Minibinder variants against ribosome-binding factor A

The target is ribosome-binding factor A.

Target sequence: MNPIRRRKIEAEAVRTVAMMILSGKVKDPRVHMVSVHRAEISEDGKNMKVFVTAICTDKKKLKVLSGLNSAAGLFQTTLSGKLGLRITPRMQFLWDEEYIQSLDESLRLTRKPTSAD

Starting binder sequence: SREEEIERTEKKRREALKESAELLRELAEATAILLRLNKPIDSLTGEEREEFSENYWRLFRVNRRIFKVPKILLRAQERLRELRA

Structures and outcomes alike are computed, not measured: each verdict on binding is a prediction from a modeled interface.

1. L27->M scores level with the starting design, which remains the baseline. Both side chains reach from the binder's first helix to target L103, so a more flexible hydrophobic residue appears to do the same job.

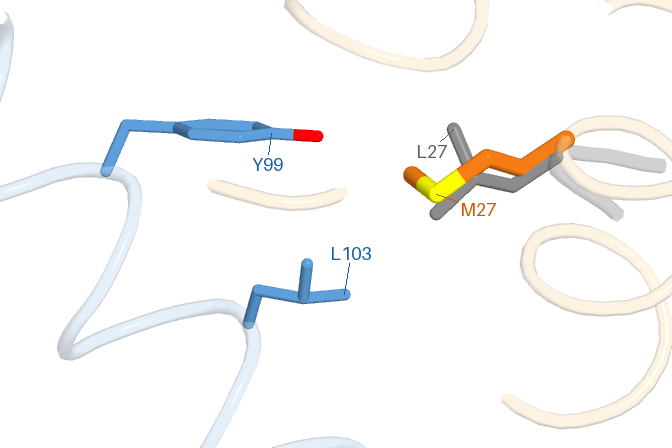
L27->M beside target Y99 and L103, with the old side chain in gray, the new one in orange and target residues in blue. Dashes in these pictures mark polar contacts in a single prediction; the description keeps to bonds found in a majority of the models.

2. T31->I makes no appreciable difference and is not kept. This first-helix position rests against target I55 either way, and replacing the hydroxyl with hydrocarbon brings no new partner.

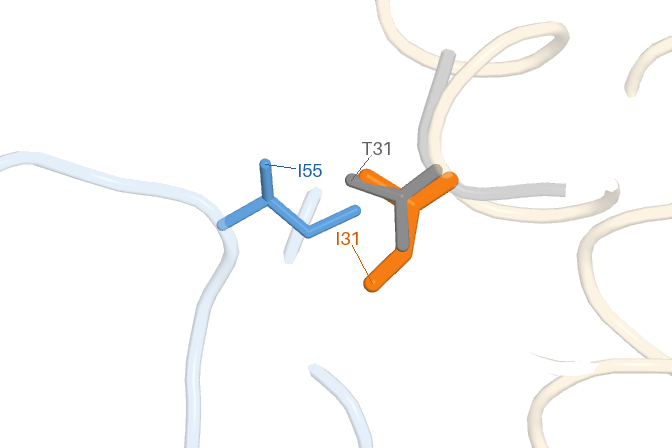
T31->I with target I55.

3. Y56->V scores far below the baseline. In the binder's second helix, Y56 lies against target I21 and L22 and hydrogen-bonds to the backbone of V34. The candidate cannot be placed reliably, probably because valine has neither the ring's reach nor its hydroxyl.

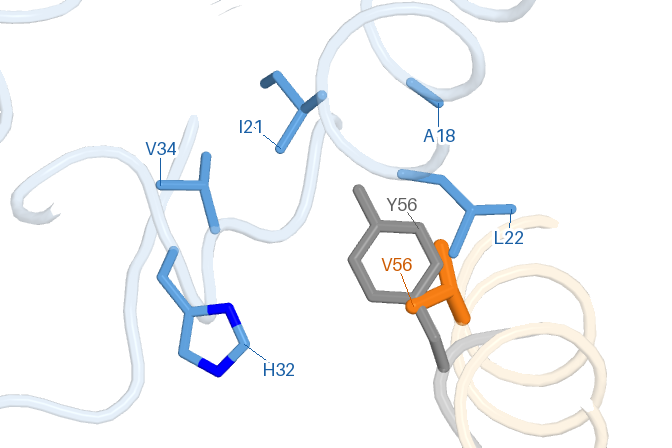
Y56->V among target A18, I21, L22, H32 and V34.

4. R14->Y + L27->W + D42->Q + F52->S falls below the baseline. Beforehand, binder R14 has no steady partner, L27 touches target L103, loop residue D42 forms a salt bridge with target K27, and F52 meets target L22, H32 and M33. The new binding geometry is uncertain. Losing the ring or the charge pair could be costly, but no mutation is isolated.

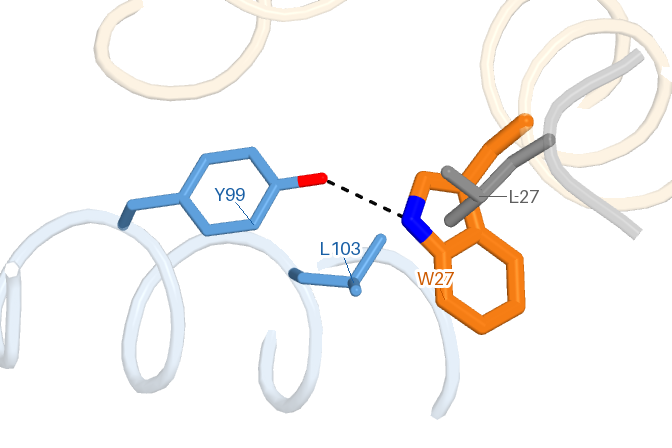
L27->W with target Y99 and L103.

5. With Y56->L + W57->I + L59->N + F67->L, the candidate scores far below the baseline. Three second-helix aromatics disappear: Y56, W57 from target A18, M19 and L22, and F67 from target E98 and Y99. Binder L59 originally only grazes target S35 and I55. No dependable arrangement emerges; the smaller side chains may cover the target poorly, though their separate effects are unknown.

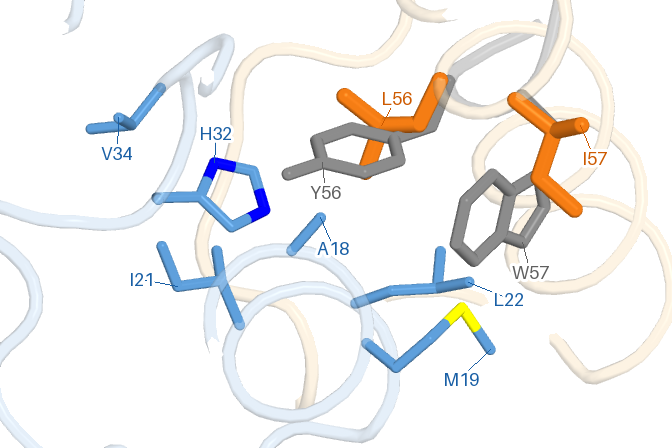
Y56->L + W57->I among target A18, M19, I21, L22, H32 and V34.

6. L34->V scores below the baseline. Leucine here, late in the first helix, sits against target M33 and I55. The modeled placement becomes uncertain, and the shorter valine may fail to reach this hydrophobic patch or may suit the helix less well.

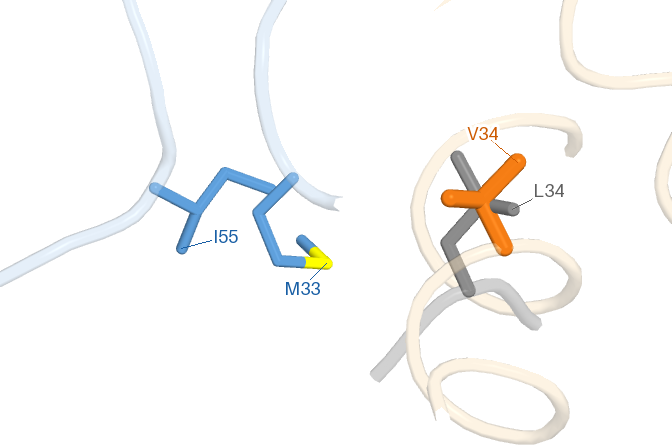
L34->V beside target M33 and I55.

7. I66->F + F67->W roughly ties with the baseline and is set aside. Binder F66 keeps target Y99, adds L103 and S106, and makes a backbone hydrogen bond to S102. Binder W67 adds target D96 to E98 and Y99. The broader contact brings no predicted benefit.

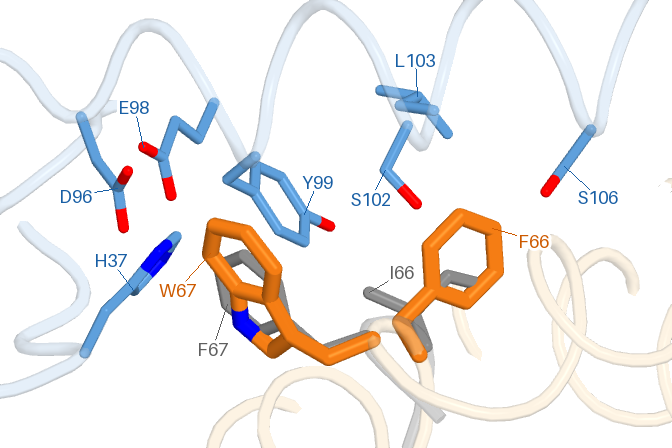
I66->F + F67->W with target H37, D96, E98, Y99, S102, L103 and S106.

8. F67->P scores far above the baseline and replaces it. Phenylalanine lies against target E98 and Y99, whereas proline meets Y99 and S102. Proline usually disrupts a helix, but here its compact ring or a local bend may seat the binder better against the target helix. The contacts alone do not explain so large a gain.

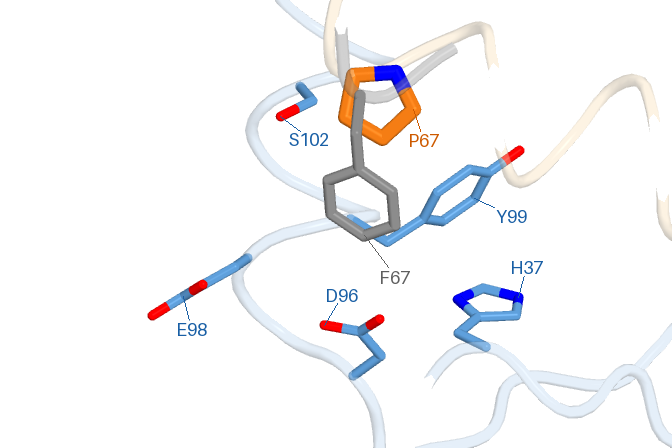
F67->P with target H37, D96, E98, Y99 and S102.

9. S20->N comes in above the baseline and is carried forward. This first-helix position trades a hydrogen bond to target T110 for close contact with S106, bonding to both its side chain and its backbone. The longer amide can donate and accept at separate atoms, which plausibly accounts for the gain. Binder I66 also picks up target S102.

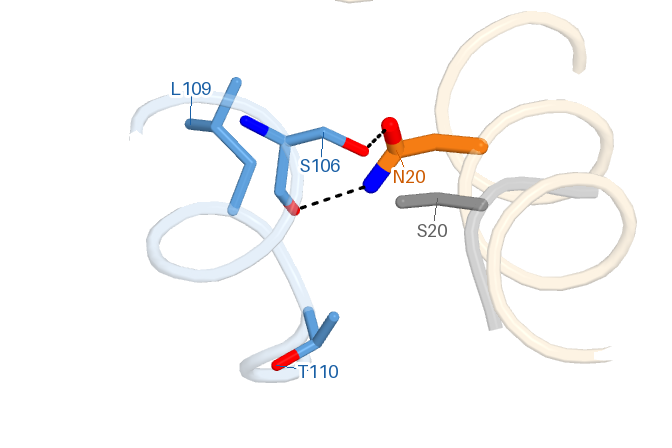
S20->N near target S106, L109 and T110.

10. L59->F drops below the baseline. In the second helix, L59 now rests on target I55, and phenylalanine keeps that contact while adding S35. The contacts do not explain the loss, although the rigid ring may fit this space less comfortably.

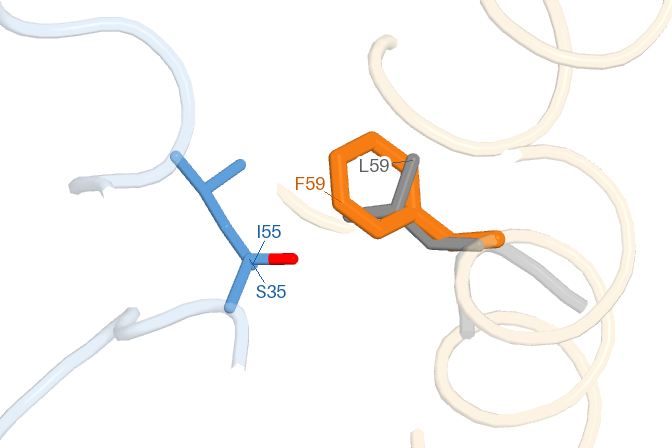
L59->F beside target S35 and I55.

11. S53->A + L73->I scores above the baseline, and both mutations are kept. These second-helix positions retain their partners, target L22 and L109 respectively, while binder L74 loses contact with target L109. Alanine's helix preference or isoleucine's shape could help, but the contacts single out neither.

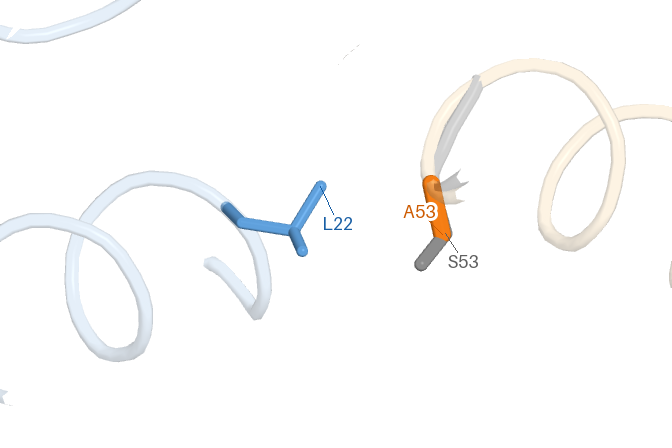
S53->A with target L22.

12. L27->K scores on a par with the baseline and is not adopted here. Lysine keeps the contact with target L103, presumably through its hydrocarbon stem, and adds a hydrogen bond to Y99. Elsewhere, binder L35 and P67 gain target M33 and S102, while binder N38, F60 and I66 lose target H32, A18 and S102, respectively. These changes may cancel out.

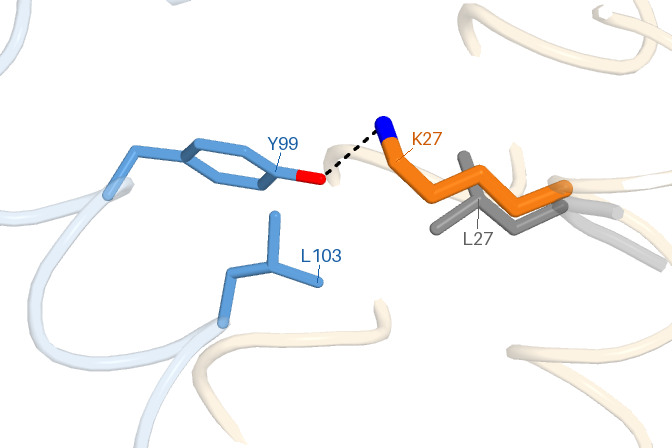
L27->K beside target Y99 and L103.

13. For I66->R, the score lies below the baseline. Isoleucine nestles against target Y99, S102 and L103; arginine gives up Y99 and hydrogen-bonds to S102 and S106. Binder L27 also loses target L103, although binder Y56 and N63 gain target I21 and H37. The new bonds may not repay the cost of placing a charge on a partly hydrophobic surface.

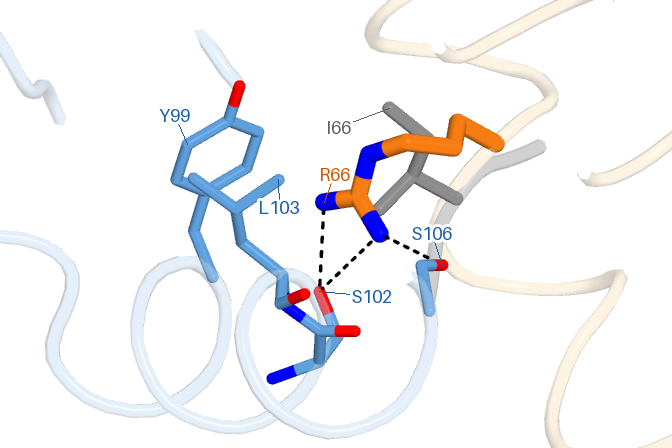
I66->R with target Y99, S102, L103 and S106.

14. L35->F + F52->T + N63->L + P70->V lands far below the baseline. Binder position 35 shifts from target C56 to M33, and T52 only brushes target L22, where phenylalanine covers L22, H32 and M33. Binder L63 touches target H37 and Y99 and bonds to Y99 through its own backbone, but lacks asparagine's amide and its bond to target S35. Position 70 keeps target E105 and S106, while binder L27, L34 and N38 each lose packing. Removing the ring or the amide is a plausible cause, but neither is tested alone.

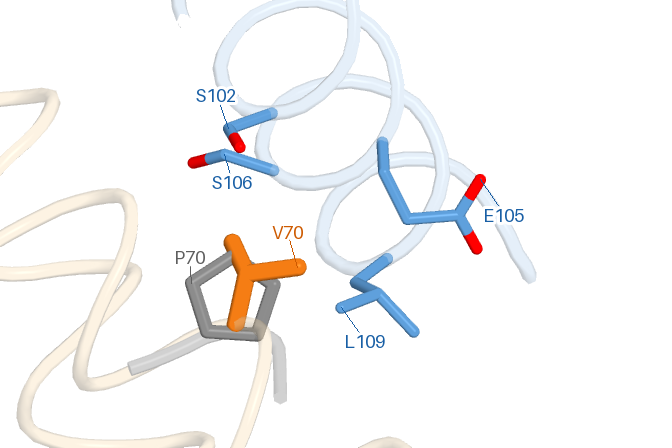
P70->V with target S102, E105, S106 and L109.

15. L27->K + A53->S + R64->Q + P70->V scores above the baseline and takes its place. Binder K27 again bonds to target Y99 while touching L103, and Q64 bonds to the backbone of target H37, where arginine has no lasting contact. The restored S53 keeps target L22, and V70 keeps target E105 and S106. Binder N63 and P67 gain target H37 and S102, while I66 largely withdraws from the interface. The Q64 bond is a plausible contributor, since L27->K alone is neutral, but the gain belongs to the combination.

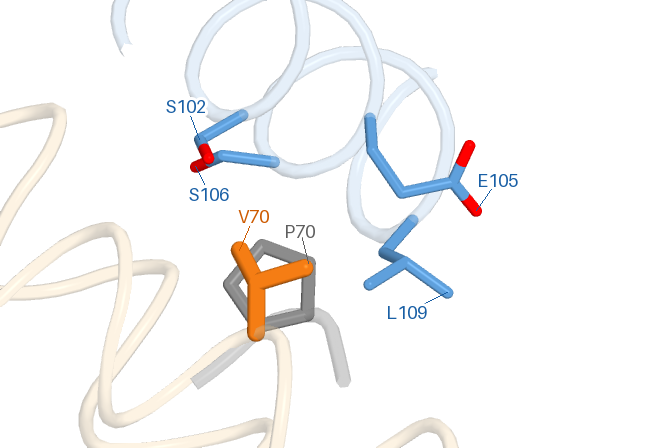
P70->V beside target S102, E105, S106 and L109.

16. Q77->G leaves the score about where it stands and is not kept. Binder Q77 only skims target L109, and glycine has no steady partner, suggesting that this part of the second helix contributes little.

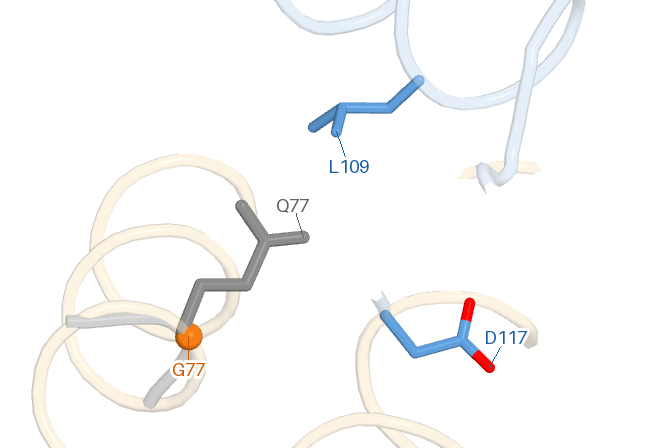
Q77->G with target L109 and D117.

17. I66->L scores about even with the baseline, which is retained. Isoleucine now makes only glancing contact with target Y99, S102, L103 and S106, whereas leucine settles against the last three. As in candidate 7, closer contact here does not improve predicted binding.

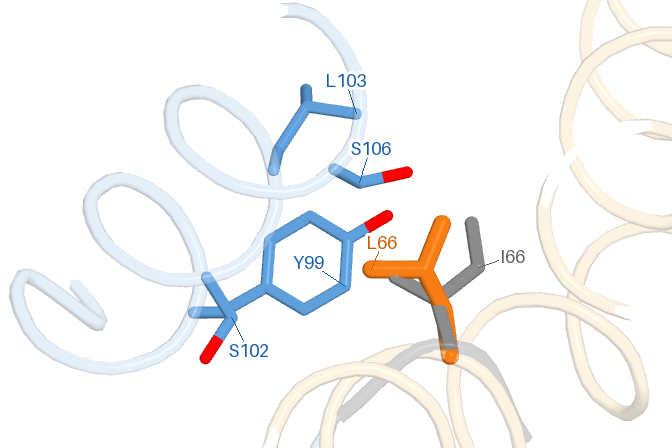
I66->L among target Y99, S102, L103 and S106.

The best design is candidate 15, which scores far above the start and has a confidently predicted interface. It differs from the start by S20->N + L27->K + R64->Q + F67->P + P70->V + L73->I.

Final binder sequence: SREEEIERTEKKRREALKENAELLREKAEATAILLRLNKPIDSLTGEEREEFSENYWRLFRVNQRIPKVVKIILRAQERLRELRA

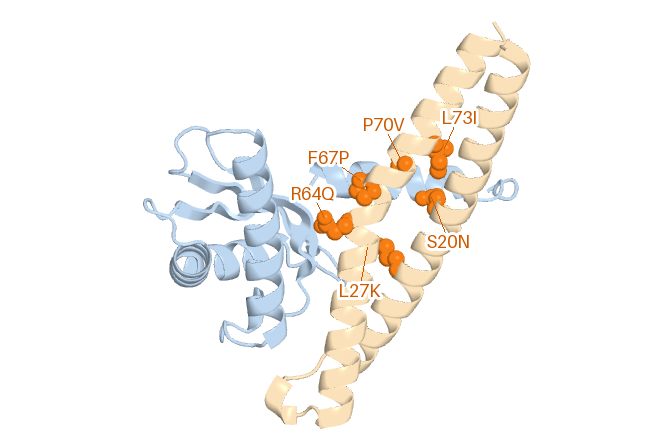
The final complex, with the target in pale blue, the binder in pale orange and side chains that differ from the start as orange spheres.

The predictions favor aromatic side chains at binder positions 52, 56, 57 and 60, covering the largely hydrophobic target surface of V14, A18, M19, L22 and M33. The evidence is strongest for Y56, which also bonds to the backbone of target V34; F52 and W57 are changed only in groups, and F60 is untested. Leucine is preferred over valine at binder position 34 and over phenylalanine at 59, both against target I55.

Along the target helix from Y99 to T110, the predictions favor proline over an aromatic at binder position 67, and asparagine at 20 to bond with target S106. Binder K27, N63 and Q64 supply hydrogen bonds around target S35, H37 and Y99, and binder V70 and I73 supply compact hydrophobic contacts, though none has a demonstrated benefit alone. Changes to avoid are stripping the aromatic cluster, shortening L34, putting a ring at 59 and placing arginine at 66. Extra contact by itself does not reliably improve predicted binding.